Reading a nanobody against a molybdopterin synthase sulfur carrier subunit

What is the target? It is the sulfur carrier subunit of molybdopterin synthase from Neoptera, a small protein that carries sulfur for molybdenum cofactor synthesis; the sequence may be one domain of it.

Target sequence: MADISAVEIQVLFFAKARELCGKKESQLLIPSATSYDNLLDEIVQKFSLEPIRDNLILAINEEYATSESEVHLKEGDQVAVIPPLSGG

Where does the binder sit? The site combines a strand, Ser26 to Pro31, with the neighboring strand residues Ala6 and Glu8, the loop Asp3 to Ser5, and helical residues between Asn38 and Phe47. Leu29, Ile30, Pro31 and Ala6 offer a greasy surface, while Asp41, Glu42, Gln45 and Lys46 offer charge and polarity.

What is the binder? It is a nanobody, a single antibody domain that reaches its target mainly through three loops, CDR1 to CDR3. Its residues are numbered sequentially along the chain shown.

Starting sequence: QVQLVESGGGLVQAGGSLRLSCAASGITLRDYYVGWYRQAPGKERELVAGIFVFNGATYYADSVKGRFTISRDNAKNTVYLQMNSLKPEDTAVYYCAATDTTNVSNRYWGQGTQVTVSS

Modelled complex:
Amino acid sequence: MADISAVEIQVLFFAKARELCGKKESQLLIPSATSYDNLLDEIVQKFSLEPIRDNLILAINEEYATSESEVHLKEGDQVAVIPPLSGG
Amino acid sequence: QVQLVESGGGLVQAGGSLRLSCAASGITLRDYYVGWYRQAPGKERELVAGIFVFNGATYYADSVKGRFTISRDNAKNTVYLQMNSLKPEDTAVYYCAATDTTNVSNRYWGQGTQVTVSS
């Protein structure tokens, strides 16, 4: 059972996000209920992803979340940080 | 050197209020989860309120909901616990702790401040 207010998740970094932060993955302690934008902002700040912030998409347990939805997380959930796909 | 310094404890009558402060040096609390814990004699230390300083998300134990409010002042690198409607069972040493959100084993503790609520 996850902590009432805080859970530890696994953050996975791909492509440019991985290059910028220098890691494939990291743990992160976060609130078990948060907004998509708050989660994204915390990840960007914690892992120095400001240069690509506006282009990142988060996928939670392999499912995309909308930017205006409330996000519910449990211990061990995986959050993938996905930069935009190249058009060419 | 990392330091967390609690202040604001004391003796108060039941129904009264106190405000605890946790001022940090050597770290920037914005990057931490800060919790207020309490420990009464013969009991385990328990988390009563917590805050993710970055975004302000808060947690309260059921025993203090509606009576305690945790808050932050990022400019002062300080977290507060406003304790209202105090009860004798709130009597304890109160500690603040700062947990690194990217490495939860990295936690710093303050020295503690005594809160005594007389009936």

How does it hold on at the start? In CDR1, Asp31 hydrogen-bonds to target Gln45 and, through its backbone, to Lys46, while Tyr33 rests on Leu29. In CDR2, Phe52 covers Ala6, Leu29, Ile30 and Pro31; Phe54 meets the helix, Ala57 touches Pro31, and Tyr59 reaches Ile4 and Ser5. In CDR3, Thr101 pairs backbone to backbone with Leu29, Thr102 lies on Lys46 and Phe47, and Val104 meets Glu8 and Leu29.

How far can this be trusted? Structures and outcomes alike are computed: whether each change helps or hurts binding is a model's forecast that no experiment has confirmed. Each design below is compared with the reference, meaning the best design so far.

1. Could you please describe how the Phe54 to Trp variant fares against the target compared with the reference? Phe54, in CDR2, lies against target residues Asp41, Glu42 and Gln45. The variant is predicted to fare about equally, so the reference stays as it is. Trp54 keeps Glu42 and Gln45, adds a hydrogen bond to Glu42, and loses its contact with Asp41. One large aromatic ring probably does much the same job here as another.

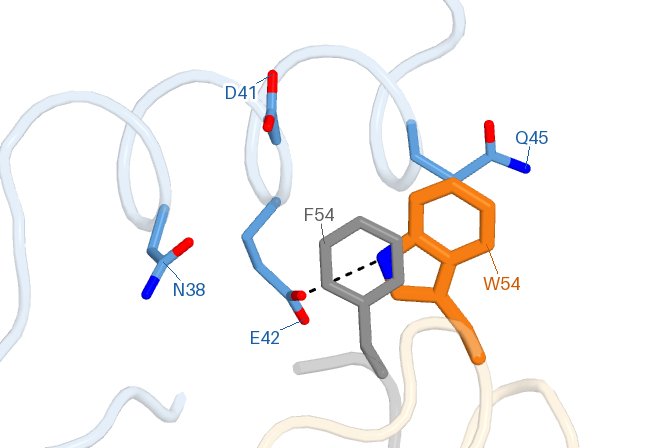
Phe54 to Trp beside target residues Asn38, Asp41, Glu42 and Gln45, with the old side chain gray, the new one orange and the target blue. The close-ups each come from a single predicted structure, whose polar contacts are dashed; some don't hold up in repeat predictions, and the text doesn't count them.

2. Is binding gained or reduced with Arg30 to Ala? Arg30, in CDR1, has no steady contact with the target. Neither, by prediction: binding is about unchanged, and the reference is kept. Ala30 makes only a glancing contact with target Lys46, and elsewhere the binder's Ala57 loses its hold on Pro31. The long, charged arginine was probably contributing little, so removing it changes little.

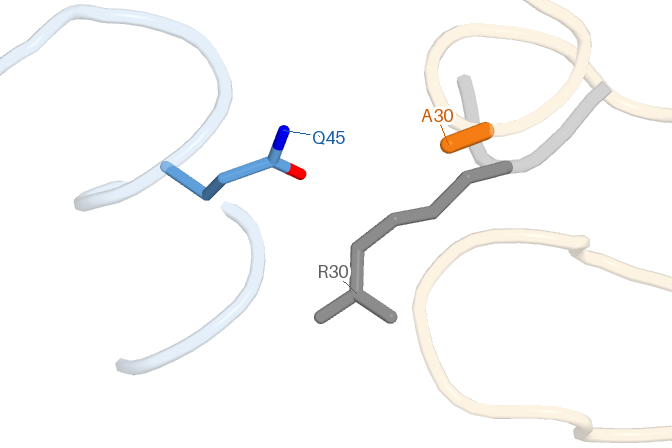
Arg30 to Ala, with target residue Gln45 drawn.

3. Does Asn103 to Asp cost us anything in binding to the target? Asn103, in CDR3, makes no lasting contact with the target. No cost is predicted; binding holds at about the same level, and the reference is not replaced. Asp103 finds no steady partner either. The added negative charge apparently meets nothing that rewards or punishes it strongly.

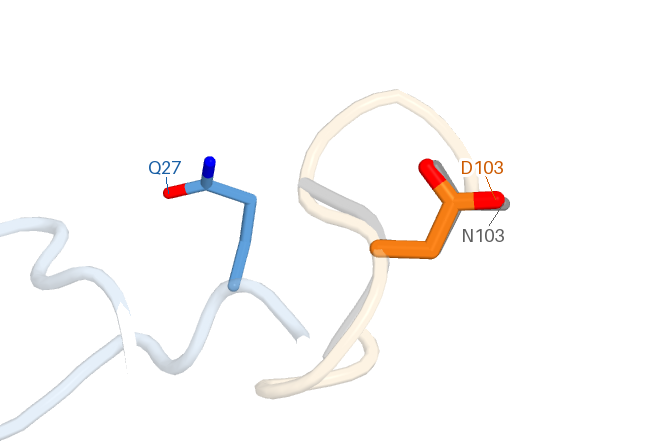
Asn103 to Asp, with target residue Gln27 drawn.

4. Could you please describe how the variant with Phe54 to Tyr, Asn55 to Tyr and Val104 to Pro fares compared with the reference? Phe54 lies on target Asp41, Glu42 and Gln45; its CDR2 neighbor Asn55 only grazes Pro31, Thr34, Asn38 and Glu42; Val104, in CDR3, rests on Glu8 and Leu29. The variant is predicted to fare better, and it becomes the reference. Tyr54 now hydrogen-bonds to Gln45, Tyr55 lies firmly on Ile30, Pro31, Asn38 and Glu42, and Pro104 touches Glu8 and Gln27. The broader contact of Tyr55 may help, but the three changes came together and their shares cannot be separated.

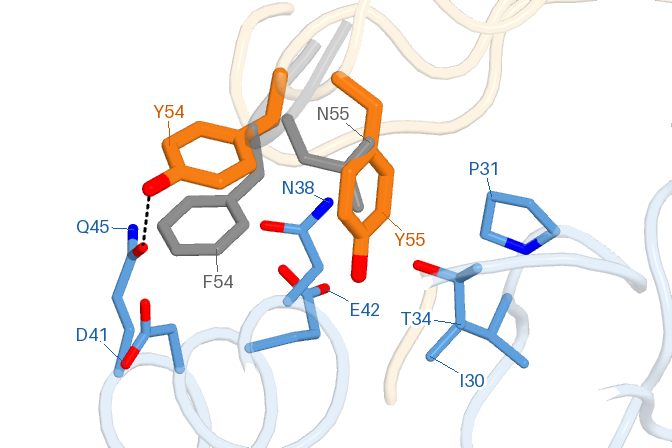
Phe54 to Tyr and Asn55 to Tyr beside target residues Ile30, Pro31, Thr34, Asn38, Asp41, Glu42 and Gln45.

5. Is binding gained or reduced with Asn103 to Ser? In this reference Asn103 just brushes target Gln27. Neither is predicted: binding is about unchanged, and the reference stands. Ser103 has no steady contact. A small polar residue probably serves as well as asparagine where so little is touched.

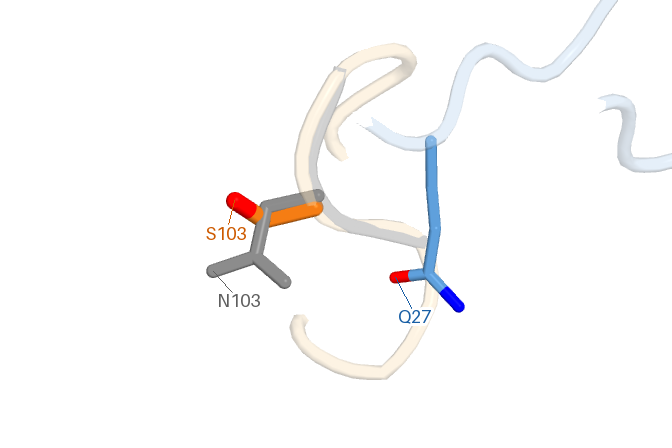
Asn103 to Ser, with target residue Gln27 drawn.

6. Does pairing Phe52 to Gly with Thr101 to Ser cost us anything in binding to the target? Phe52, in CDR2, covers target residues Ala6, Leu29, Ile30 and Pro31. Thr101, in CDR3, pairs with Leu29 backbone to backbone, also rests on it, and hydrogen-bonds to Lys46. Yes, a large loss of binding is predicted, and the reference is retained. The model finds no placement it trusts, so no new contacts can be described. Glycine has no side chain to cover the greasy patch, a likely part of the loss, though the serine change is not tested separately.

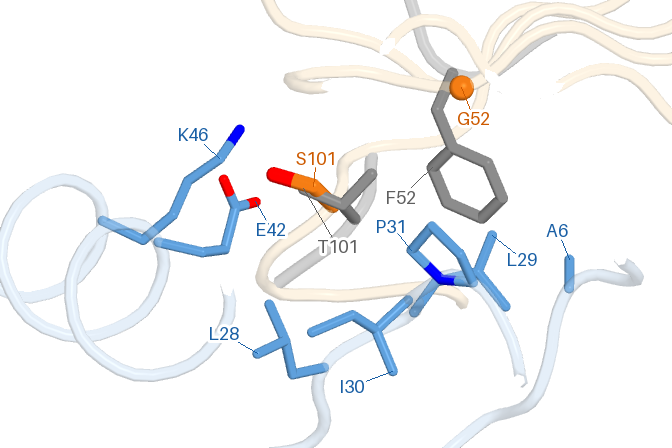
Phe52 to Gly and Thr101 to Ser, laid onto the earlier design's pose, near target residues Ala6, Leu29, Ile30, Pro31 and Lys46.

7. Could you please describe how the variant with Phe52 to His, Thr58 to Leu and Thr101 to Tyr fares compared with the reference? Phe52 again covers Ala6, Leu29, Ile30 and Pro31, and Thr101 holds Leu29 and Lys46; Thr58, in CDR2, has only a slight contact with Ile4. The variant is predicted to fare far worse, and the reference does not move. Its binding position is too uncertain to read contacts from. Histidine is more polar than phenylalanine and probably suits the greasy patch less well, but the three changes cannot be told apart.

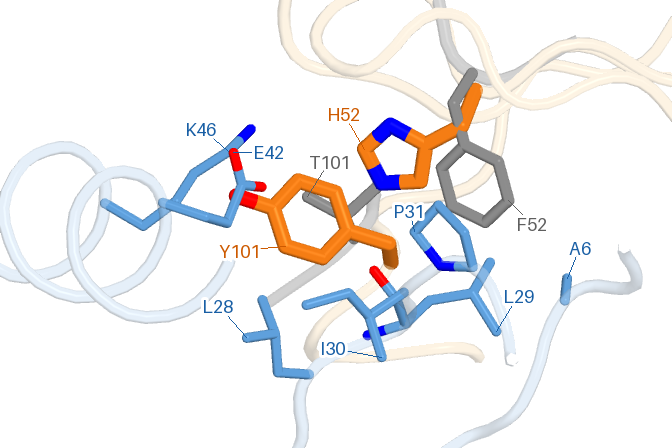
Phe52 to His and Thr101 to Tyr, laid onto the earlier design's pose, near target residues Ala6, Leu29, Ile30, Pro31 and Lys46.

8. Is binding gained or reduced with Tyr54 to Trp and Tyr55 to Gln together? Tyr54 hydrogen-bonds to target Gln45, and Tyr55 lies on Ile30, Pro31, Asn38 and Glu42. Gained, according to the prediction, and this design is the new reference. Trp54 spreads over Asp41, Glu42 and Gln45, while the side chain of Gln55 hydrogen-bonds to the backbone of Asn38 and to Glu42, which it also touches. A large ring beside a polar, uncharged side chain seems to suit this mixed helical surface, though neither change is isolated.

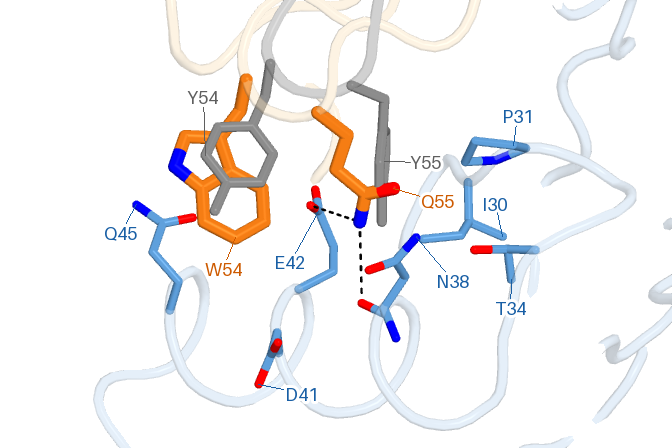
Tyr54 to Trp and Tyr55 to Gln beside target residues Ile30, Pro31, Thr34, Asn38, Asp41, Glu42 and Gln45.

9. Does combining Thr58 to Leu with Thr99 to Gly cost us anything in binding to the target? In this reference the side chain of Thr58 hydrogen-bonds to the backbone of target Ala2, and its backbone pairs with that of Ile4. Thr99, in CDR3, rests on Leu29. Yes, much of the binding is predicted to be lost, and the reference is unchanged. No dependable pose emerges. Leucine cannot make the side-chain hydrogen bond and glycine has no side chain to lay on Leu29; either loss could matter, and this design does not say which.

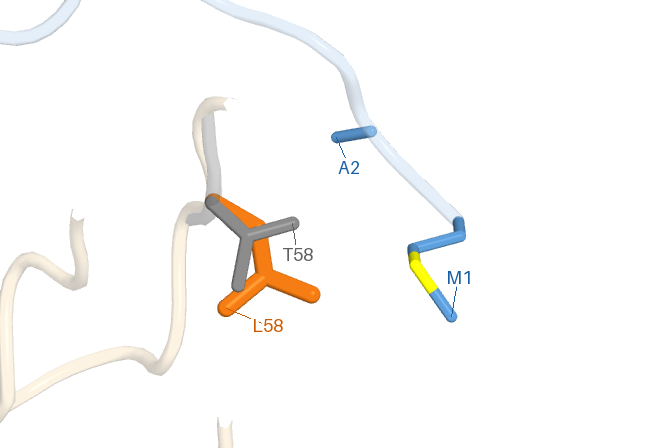
Thr58 to Leu, laid onto the earlier design's pose, with target residues Met1 and Ala2 drawn.

10. Could you please describe how the variant with Tyr33 to Ile and Phe52 to Met fares compared with the reference? Tyr33, in CDR1, lies on target Ala6 and Leu29, next to the patch that Phe52 covers: Ala6, Leu29, Ile30 and Pro31. It is expected to fare far worse, so the reference carries on. The model cannot place the variant with confidence. Both replacements are greasy but lack an aromatic ring, which suggests that greasiness alone is not enough here; the two changes remain entangled.

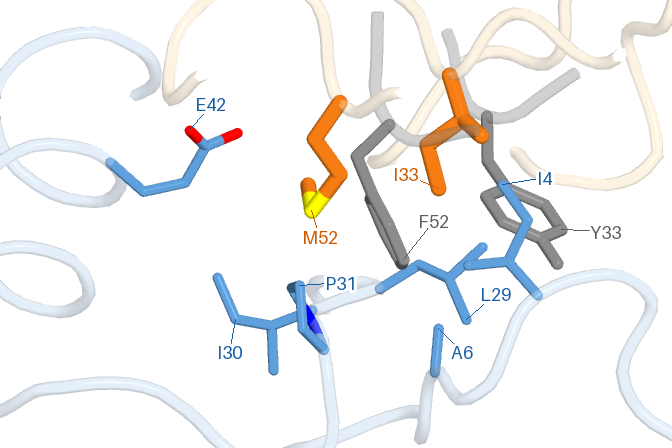
Tyr33 to Ile and Phe52 to Met, with target residues Ile4, Ala6, Leu29, Ile30, Pro31 and Glu42 drawn.

11. Is binding gained or reduced with Thr101 to Asn plus Pro104 to Ala? Thr101 holds target Leu29 through backbone and side chain and hydrogen-bonds to Lys46, while Pro104 touches Glu8 and Gln27. Reduced, and by a wide margin in the prediction; the reference remains. With no reliable pose, the new contacts are unknown. Asparagine is bulkier and more polar than threonine, which may suit Leu29 poorly, but the loss of proline could also contribute.

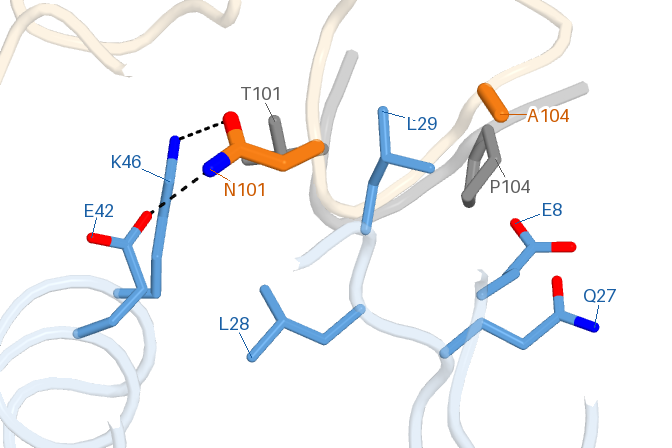
Thr101 to Asn and Pro104 to Ala, with target residues Glu8, Gln27, Leu28, Leu29, Glu42 and Lys46 drawn.

12. Does Thr58 to Ser cost us anything in binding to the target? Thr58 hydrogen-bonds to the backbone of target Ala2 and pairs with Ile4 through its own backbone. No cost is predicted: binding holds about level, and the reference is kept. Ser58 only skims Ala2 and Ile4, while the binder's Gln55 gains a hydrogen bond to Asn38. Serine is close to threonine in size and polarity, which may explain why so little changes.

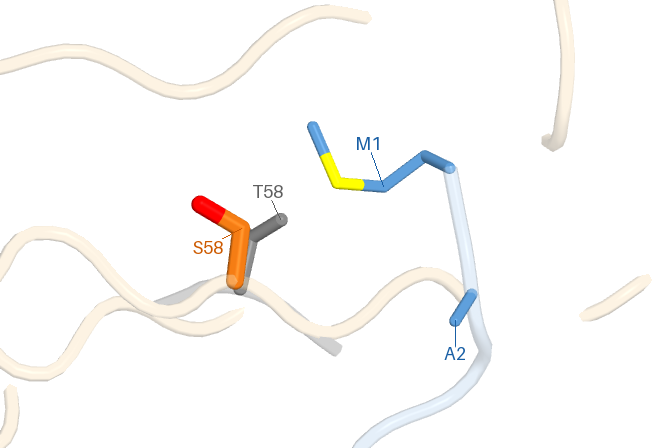
Thr58 to Ser, with target residues Met1 and Ala2 drawn.

13. Could you please describe how the Tyr59 to Leu variant fares compared with the reference? Tyr59, near the end of CDR2, lies on target Ile4 and Ser5. The variant is predicted to fare better, and it takes over as the reference. Leu59 rests on Ser5 and Ala6, giving up Ile4. A smaller, wholly greasy side chain probably suits the spot beside Ala6.

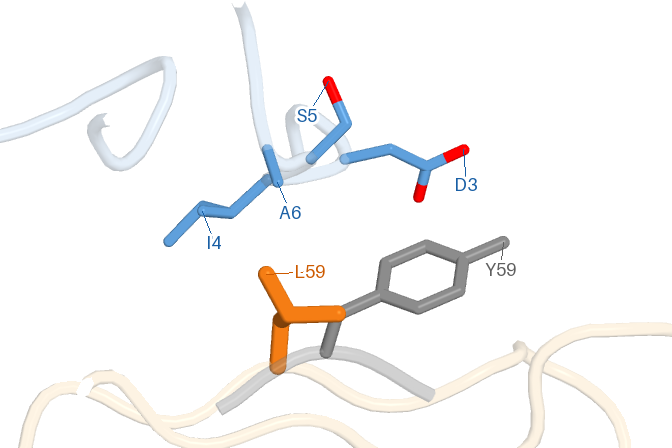
Tyr59 to Leu beside target residues Asp3, Ile4, Ser5 and Ala6.

14. Is binding gained or reduced with Leu59 to Asp? Leu59 lies on target Ser5 and Ala6. Reduced, the model predicts, and the reference holds its place. Asp59 touches Ile4 and hydrogen-bonds to both the backbone and the side chain of Ser5, and the binder's Leu47 now reaches Ile4. These new contacts apparently do not repay the cost of putting a charge where a greasy side chain sat.

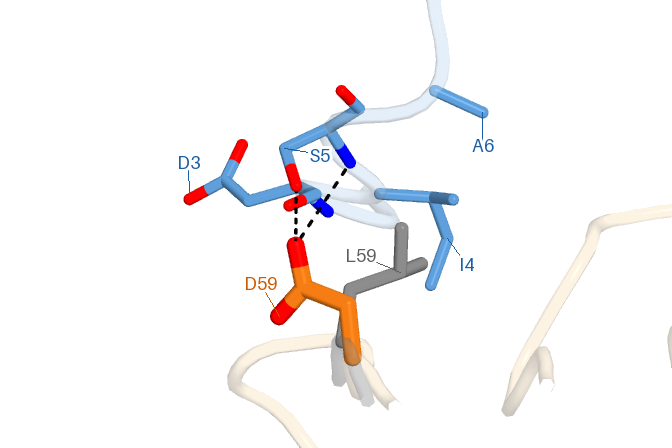
Leu59 to Asp beside target residues Asp3, Ile4, Ser5 and Ala6.

15. Does Thr101 to Arg cost us anything in binding to the target? Thr101 pairs with the backbone of target Leu29, rests on that residue, and hydrogen-bonds to Lys46. Yes, a large loss is predicted from this change alone, and the reference stays. The model offers no pose firm enough to interpret. Arginine is much larger than threonine and brings a positive charge close to that of Lys46, a likely source of trouble.

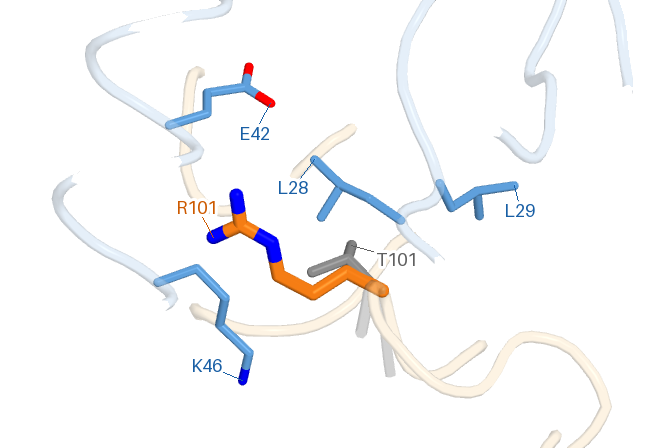
Thr101 to Arg, with target residues Leu28, Leu29, Glu42 and Lys46 drawn.

16. Could you please describe how the Phe52 to Leu variant fares compared with the reference? Phe52 covers target Ala6, Leu29, Ile30 and Pro31. The variant is predicted to fare far worse, and the reference is not replaced. Leu52 still touches Pro31 and picks up Glu42, but loses Ala6, Leu29 and Ile30. The smaller side chain, without a ring, probably cannot cover the whole greasy patch.

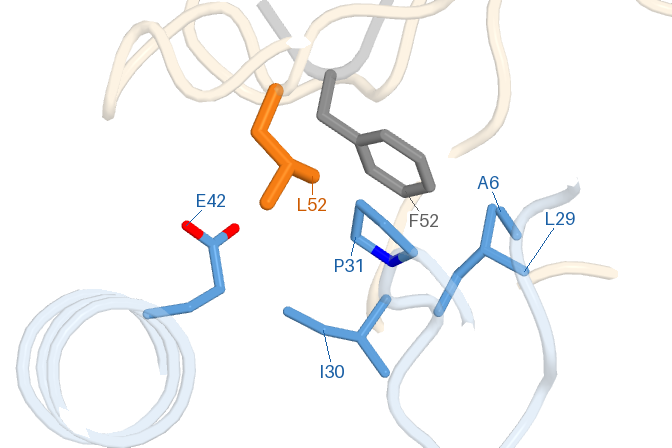
Phe52 to Leu beside target residues Ala6, Leu29, Ile30, Pro31 and Glu42.

Which design is best overall? It is the one that arrives with Tyr59 to Leu. Compared with the start, it carries Trp54, Gln55, Leu59 and Pro104.

Final sequence: QVQLVESGGGLVQAGGSLRLSCAASGITLRDYYVGWYRQAPGKERELVAGIFVWQGATLYADSVKGRFTISRDNAKNTVYLQMNSLKPEDTAVYYCAATDTTNPSNRYWGQGTQVTVSS

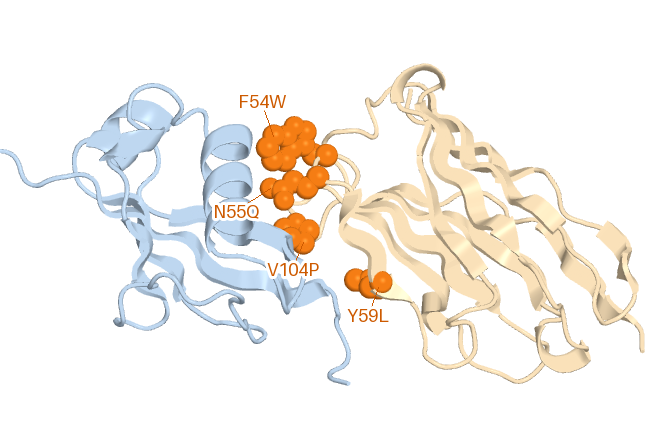
The whole final complex, with the target pale blue, the binder pale orange, and the side chains that differ from the start shown as orange spheres.

How good is it? It is predicted to bind far better than the starting design, and its modelled interface is held with moderate confidence.

What does this target want from a binder? The predictions favor an aromatic side chain at position 52, over Ala6, Leu29, Ile30 and Pro31. Leucine alone brings a large predicted loss there, and glycine, histidine and methionine fail in combinations. Tyr33 shares that patch and is worth keeping, though it was changed only alongside Phe52.

Position 101 favors threonine, small enough to lie on Leu29 while reaching Lys46. Arginine alone is strongly disfavored; serine, tyrosine and asparagine appear only in combinations that fail.

Facing the helix, position 54 favors a large aromatic ring, and position 55 does well with glutamine, whose side chain can hydrogen-bond to Glu42 and the backbone of Asn38. Their separate shares in the gain are unknown. At position 59, beside Ser5 and Ala6, leucine is favored over both tyrosine and aspartate, so a greasy side chain is preferred and a charge is best avoided.

Some advice is less certain. Proline at 104 belongs to a design that improved, but its own effect is not isolated. Position 58 accepts serine, while leucine there occurs only in failing combinations. Thr99 is best left alone until it is tested singly. Positions 30 and 103 tolerate the changes tried, so they offer room for adjustment but little sign of added binding.